User: The target is a DUF1318 domain-containing protein from Enterobacterales.

Target sequence: MKIQLAVILVALSLFSGNGWALTLNEARTQGRVGETLNGYLVALQTDAETQALVSEINKARSASYQQLAESNNIPPDEVAKMAGQKLVARAKPGEYVQGINGKWLRK

Starting nanobody, numbered sequentially rather than by an antibody scheme: QLQLVESGGGLVQAGGSLRLSCTASGSTDFMGWFRQGPGKEREFVASISGSGRNTYYVDSVKGRFTISRDNAKNTLYLQMNSLKSEDTAVYYCAAMDDPDPPISGHWGKGTRVTVSS

Predicted starting complex, target first:
């Protein structure tokens, strides 16, 4: 119990940039990340916190695309394309998305 | 759960047109079409947002195919014009639930389109 509490507190402080961990929604709103039509997030800032968030999100997305792809005999990149299209289409005003020409657009 | 039923496939001559339909058993959001040609992997063709405002196409069908939907009928359409032999495939209707992991989606059993030259 005590050792697990100490580990939890240390883990929380290690992930808390300036008081708390960066969430995906915060990163979108702050213009730190952008959605692509290929289904993967891109860091628009070079700080370690943003890059770590992008890495973790893309790892989870890649695993999910792979699982759905295998279940339906679809190449993972084809699943990722449709997911990316949905993510770009649902982006809120002020969030960054990549257009079909590869350029960044602020919705 | 959600069921997707495609229809409208058939035999058509090159240069011809065909309209595919997909009826969903319930409300859907983002939908699309995939296809699998003989000896090929299943590939993306077109997609449409829940409102119908955003559409996407693979380059090989752009300008020839039009995706649309009628939300009152829970029905997705693919109008295919200027058909080519390379469009020969089984066409599958798809719906994507949540883009955040874990991602799930639904596919129909497909409708066969054969384009004769």
């Amino acid at each position: 119990m005590k050792i697990q509490l100490a580990v939890i507190l240390v883990a929380l402080s290690l992930f808390s940039g300036n008081g708390w961990a960066l969430t995906l929604n915060e990163a979108r709103t702050q213009g730190r990340v952008g959605e692509t039509l290929n289904g993967y997030l891109v860091a628009l800032q070079t700080d370690a916190e943003t890059q770590a968030l992008v890495s973790e999100i893309n790892k989870a997305r890649s695993a999910s695309y792979q699982q759905l792809a295998e279940s339906n005999n679809i190449p993972p990149d084809e699943v990722a394309k449709m997911a990316g299209q949905k993510l770009v289409a649902r982006a809120k005003p002020g969030e960054y998305v990549q257009g079909i020409n590869g350029k960044w657009l602020r919705k | 759960q959600l069921q997707l039923v495609e229809s409208g496939g058939g035999l058509v001559q090159a240069g011809g047109s065909l309209r595919l339909s997909c009826t969903a058993s319930g409300s859907t959001d983002f939908m699309g079409w995939f296809r699998q040609g003989p000896g090929k992997e299943r590939e993306f063709v077109a997609s449409i947002s829940g409102s119908g405002r955003n559409t996407y196409y693979v380059d090989s069908v752009k300008g020839r195919f039009t995706i649309s939907r009628d939300n009152a009928k829970n029905t997705l359409y693919l109008q295919m014009n200027s058909l080519k032999s390379e469009d020969t495939a089984v066409y599958y209707c798809a719906a994507m639930d949540d883009p955040d992991p874990p991602i799930s989606g639904h596919w129909g059993k497909g409708t066969r389109v054969t384009v004769s030259s």

All structures and binding changes here are computed predictions, not lab measurements.

The first candidate carries the binder mutations P99Y and G105S. P99 rests against target K86, L87 and R90, while G105 grazes target L68. What outcome for binding would you anticipate?

Advisor: A large predicted decline, so the parent sequence stays as it is. The candidate cannot be placed reliably on the target. Both mutations add bulk, which may crowd the binder's long CDR3 loop, but their effects cannot be separated.

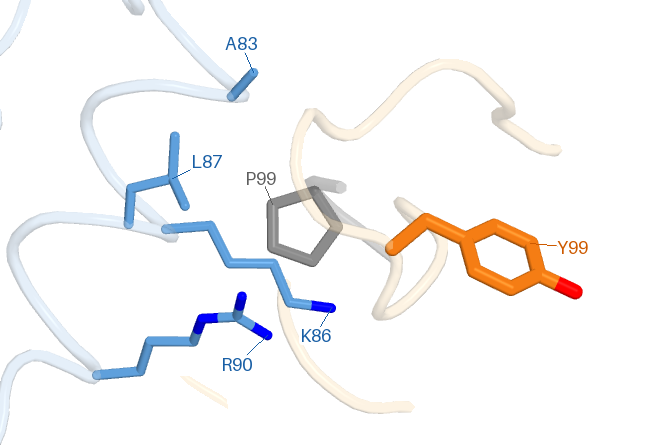
P99Y is overlaid on the parent's pose by target K86, L87 and R90, with the old side chain gray, the new one orange and target residues blue. In every panel, a dashed line is a polar contact in that particular model; the text counts only contacts that most of the models share.

User: Weaker or stronger: the binder with F30M and Y56E? F30 lies against target M82, Q85 and K86, and Y56 against target L37 and Q85.

Advisor: Much weaker, by prediction, with no dependable binding arrangement. Two aromatic rings beside target Q85 disappear together, and either loss could be responsible.

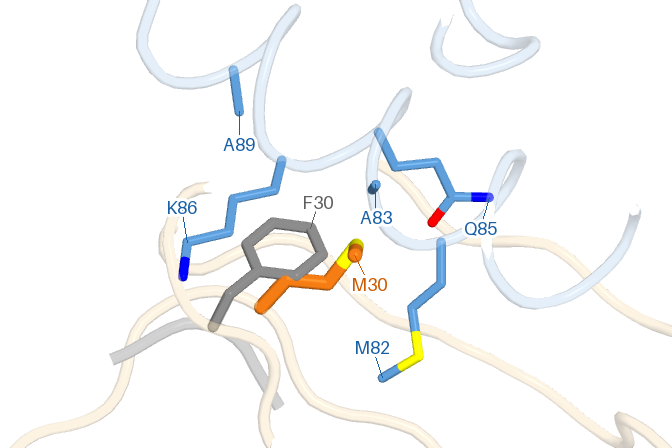
F30M is shown with target M82, Q85 and K86.

User: Imagine a binder differing from the parent sequence only by Y56H and P101S. Y56 contacts target L37 and Q85, and P101 meets target A60 and R61. How would its affinity compare?

Advisor: Its predicted affinity is far lower, and its placement is uncertain. Histidine may cover less surface than tyrosine, while serine gives up proline's rigidity and nonpolar contact.

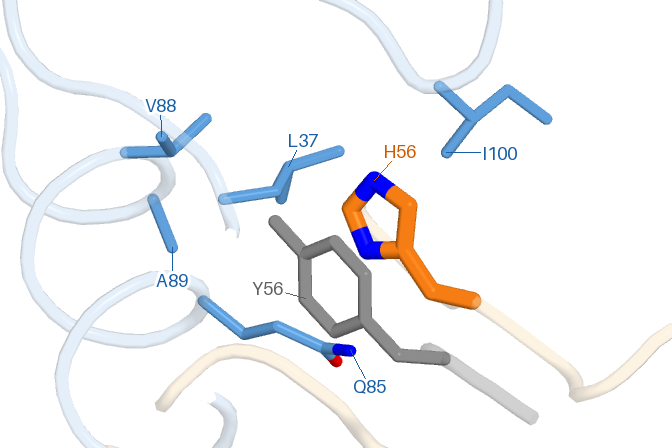
Y56H appears near target L37, Q85 and V88.

User: If we make N54Y, P101V and S104L, do we lose affinity? N54 touches target A89, P101 sits against target A60 and R61, and S104 brushes target L68.

Advisor: Yes, modelled affinity falls sharply, and no convincing complex forms. Tyrosine and leucine might be too bulky for sites that hold small polar residues, but none of the mutations is tested alone.

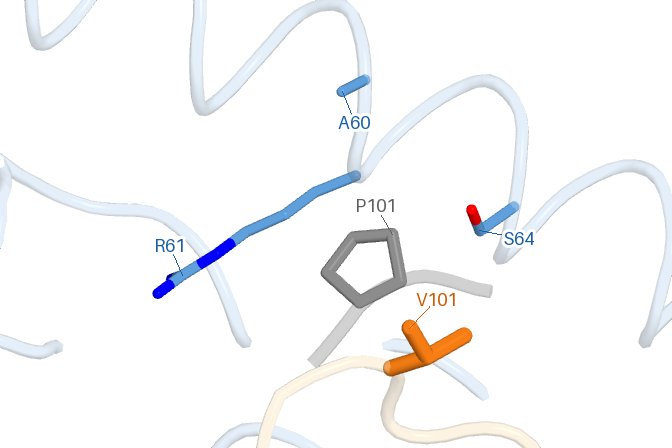
P101V is drawn with target A60, R61 and S64.

User: Do D100W and S104W push affinity up or down? D100 forms a salt bridge with target R90, and S104 just reaches target L68.

Advisor: Far down, in the prediction, with no trustworthy pose. Losing a charge pair could be costly, as could fitting two large rings into one loop.

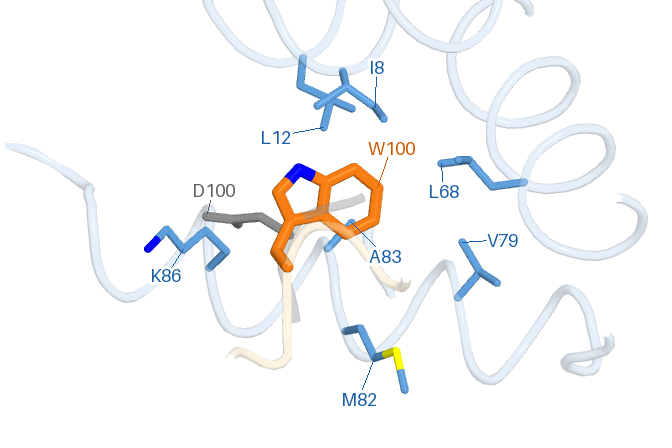
D100W is shown with target residues including L68, M82 and K86.

User: What would you anticipate from P102A and S104V? P102 has only a glancing contact with target S64, as S104 does with target L68.

Advisor: A steep decline in predicted binding, with the binder's position unresolved. Such light contacts do not explain it. Proline restricts the backbone and valine branches close to it, so a change in loop shape is one possibility.

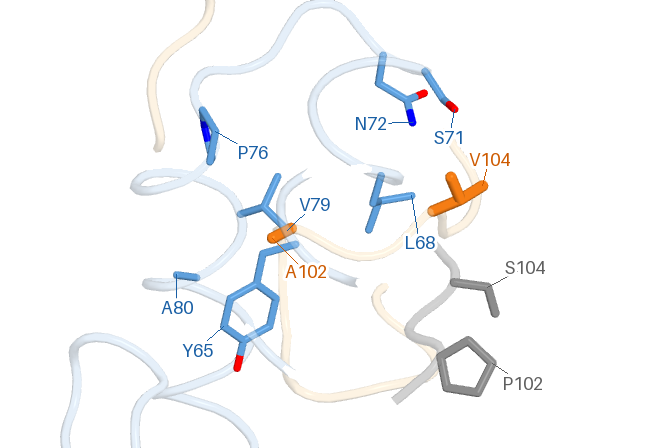
P102A and S104V are overlaid on the parent's pose near target Y65, L68 and N72.

User: Is the binder weaker or stronger with S49D and P99A? S49 has no consistent target contact, and P99 leans on target K86, L87 and R90.

Advisor: Stronger, as modelled, and both mutations enter the parent sequence. A99 makes a backbone hydrogen bond to target K86, while D49 finds no regular partner. Binder F44 gains contact with target M82, and binder M96 with target K86.

There are apparent costs: binder D29 loses its salt bridge to target K86, S47 its hydrogen bond to target Q85, and Y56 its contact with target L37. Binder D100 also comes near the similarly charged target E35. Alanine may let the loop settle where the earlier tyrosine could not, though D49 may contribute too.

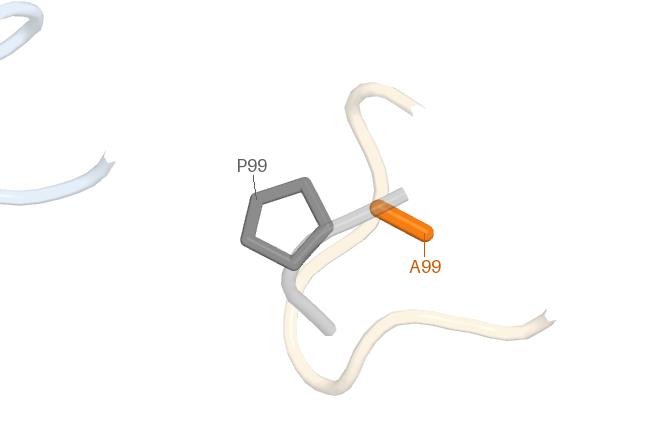
P99A is shown with no target residue close enough to draw.

User: Suppose only D98A and G105L are added to this parent sequence. D98 lies against target R90, making a salt bridge and a backbone hydrogen bond, and G105 skims target L68 and N72. How would affinity compare?

Advisor: It is predicted to be far lower, and no reliable complex emerges. Alanine cannot pair with arginine's charge, and leucine may not fit where glycine does.

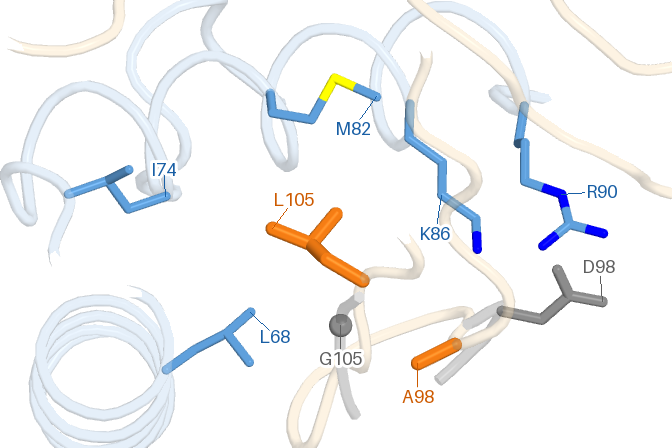
D98A and G105L appear with target L68, K86 and R90.

User: Do we lose affinity with G50R and R53G? Neither original residue touches the target consistently.

Advisor: No, we gain predicted affinity, and both mutations carry forward. The new residues also lack steady contact with the target, so the interface does not explain the gain. Swapping the places of glycine and arginine might reshape the binder's CDR2 loop.

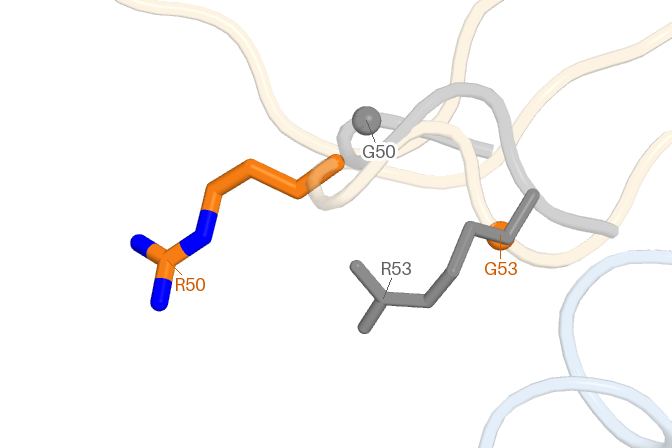
G50R and R53G are shown with no target residue within drawing range.

User: Which way do Y56R, D100E and G105T move affinity? Y56 rests on target Q85, and G105 grazes target L68. D100 now forms salt bridges with target R28 and R61, touches target L87 and lies near target E35.

Advisor: Down, by a wide computed margin, leaving the pose uncertain. Glutamate keeps the charge but reaches farther, which could misalign the salt bridges. Losing the tyrosine or glycine is just as plausible a cause.

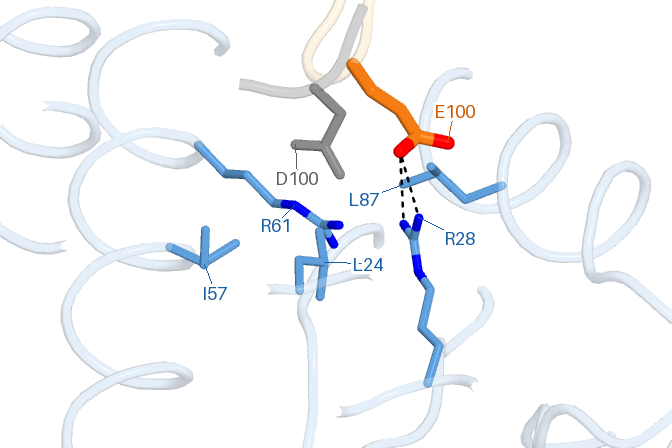
D100E is drawn among target R28, R61 and L87.

User: What do you expect from Y56H and D100Q? Again, Y56 contacts target Q85, and D100 pairs with target R28 and R61.

Advisor: A large decline in modelled binding, without a credible pose. Neutral glutamine is probably a poor substitute for an acid between arginines. However, Y56H also appears in an earlier poor candidate, so D100Q cannot take sole blame.

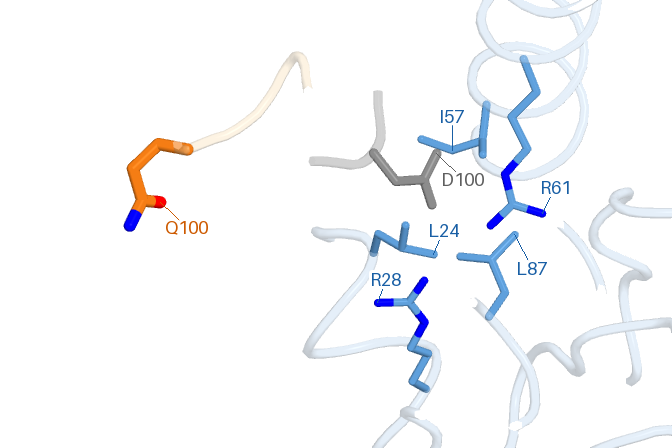
D100Q is overlaid on the parent's pose beside target R28, R61 and L87.

User: Weaker or stronger with F30Q and I103N? F30 covers target M82, Q85 and K86. I103 sits against target S64 and Y65, with a backbone hydrogen bond to that serine.

Advisor: Neither: predicted binding is about the same, and the parent sequence is retained. Q30 keeps the same partners, while N103 only brushes target L68. Binder D49 and Y56 pick up target A89 and L37 respectively, and binder F44 loses target M82. This suggests neither original side chain is essential, although opposing effects could cancel.

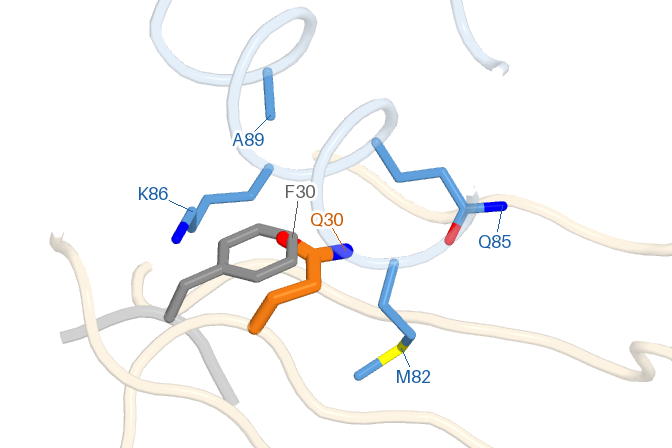
F30Q appears alongside target M82, Q85 and K86.

User: Picture the parent sequence with just S47Q, Y56T and P102T. Target Q85 is touched lightly by S47 and more fully by Y56, while P102 skims target S64. How would affinity compare?

Advisor: Expected affinity is much lower, with no well-defined placement. Every replacement of Y56 so far accompanies a large drop, suggesting its ring matters, though other mutations are always present.

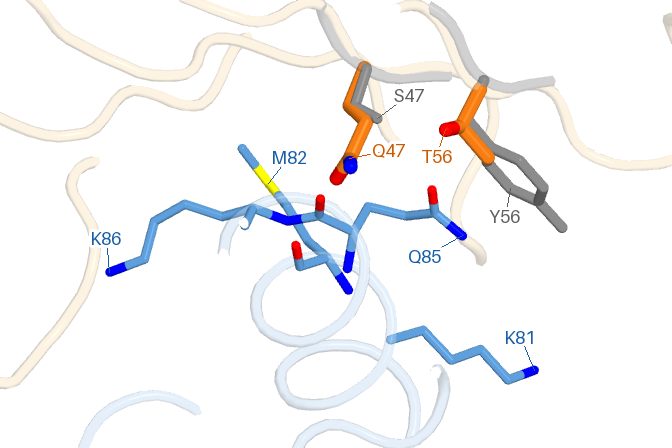
S47Q and Y56T are overlaid on the parent's pose near target K81, M82 and Q85.

User: If we make F30E and D98W, does affinity fall? F30 contacts target M82, Q85 and K86, and D98 has a backbone hydrogen bond to target R90.

Advisor: Yes, predicted affinity falls heavily, and the binder shifts. E30 forms salt bridges with target K86 and R90, and W98 lies against that arginine. Binder E41 trades target P75 for a salt bridge with target K81, while binder F34 loses target I74 and E78. The new charge pairs apparently fail to make up for the disturbed packing.

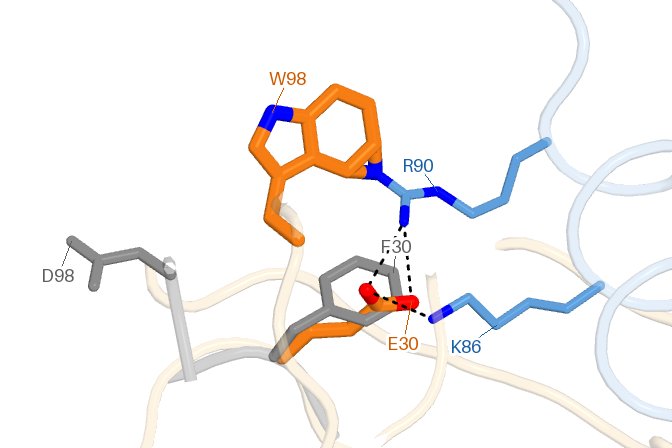
F30E and D98W are shown by target K86 and R90, with the parent laid onto the candidate's pose.

User: In your view, do F30Y, P101V and I103Q push affinity up or down? F30 meets target M82, Q85 and K86, and P101 now touches target I57 and A60. I103 contacts target Y65 and S64, with a backbone hydrogen bond to the latter.

Advisor: Up, according to the prediction, and all three join the parent sequence. Y30 keeps the same partners, V101 rests on target A60 and R61, and Q103 has no lasting contact. Binder D97 gains a salt bridge to target K86. Binder D100 exchanges target L87 for L24, and its salt bridge to target R61 for a backbone hydrogen bond.

The loop may be seating better, but no single mutation earns the credit. P101V also appears in an earlier poor candidate, so that drop probably depends on its companions or its parent.

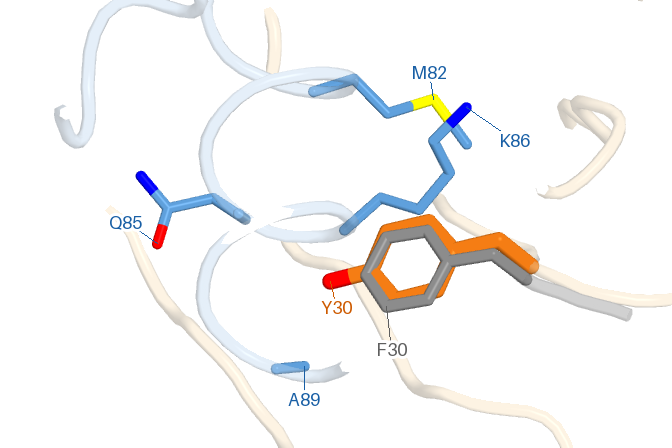
F30Y is drawn against target M82, Q85 and K86.

User: What outcome would you anticipate for Y30E and S104I? Y30 lies along target M82, Q85 and K86, and S104 grazes target L68.

Advisor: A large predicted decline with no dependable pose, so neither is kept. Glutamate may suit the nonpolar target M82 poorly, and isoleucine may distort the loop. Both ideas fit the earlier variants at these positions.

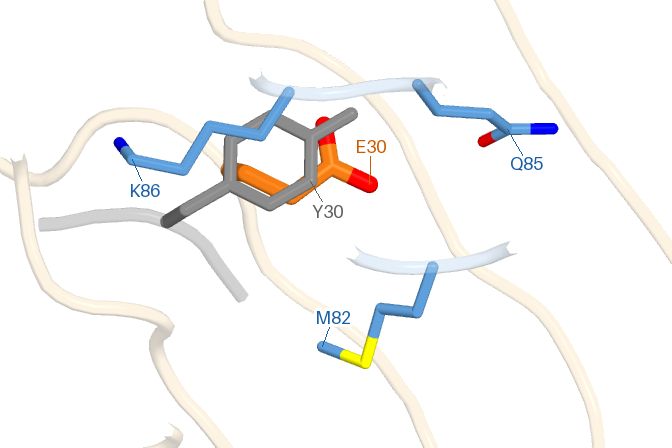
Y30E is shown beside target M82, Q85 and K86.

User: Which design comes out best, and what does this target want from a binder?

Advisor: The best carries F30Y, S49D, G50R, R53G, P99A, P101V and I103Q. It is predicted to bind far better than the start, with a confidently modelled interface.

Final sequence: QLQLVESGGGLVQAGGSLRLSCTASGSTDYMGWFRQGPGKEREFVASIDRSGGNTYYVDSVKGRFTISRDNAKNTLYLQMNSLKSEDTAVYYCAAMDDADVPQSGHWGKGTRVTVSS

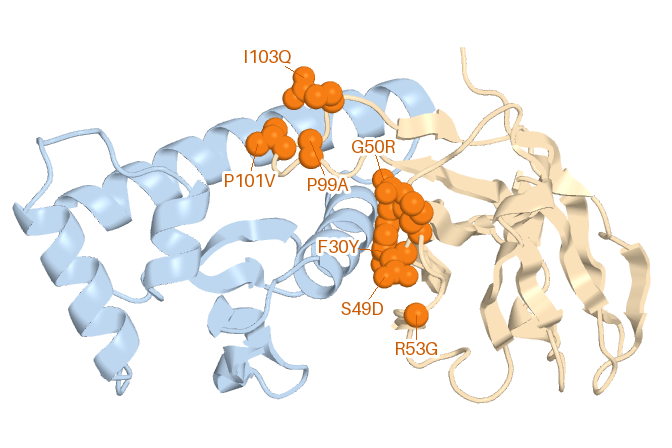
The whole final complex shows the target in pale blue and the binder in pale orange, with side chains that differ from the start as orange spheres.

The predictions favor aromatic and nonpolar side chains around target M82, supplied by binder Y30, F34, F44, A94 and M96. Binder Y56 covers target Q85, and W107 meets target N72, I74 and V79. Position 30 accommodates phenylalanine, tyrosine or glutamine, while position 56 is best left as tyrosine.

They also favor an acidic CDR3 facing the target's basic residues. Binder D97 pairs with target K86, D100 pairs with target R28 and R90, and D98 makes a backbone hydrogen bond to target R90. The preferred loop has compact residues at A99, V101, S104 and G105, keeps P102 against target S64 and Y65, and tolerates a polar amide at 103.

The predictions argue against glutamate at binder position 30, added bulk at 99, 104 or 105, and replacing Y56, D98, D100 or P102. Because every candidate combines mutations, these are patterns across designs rather than isolated effects of single residues.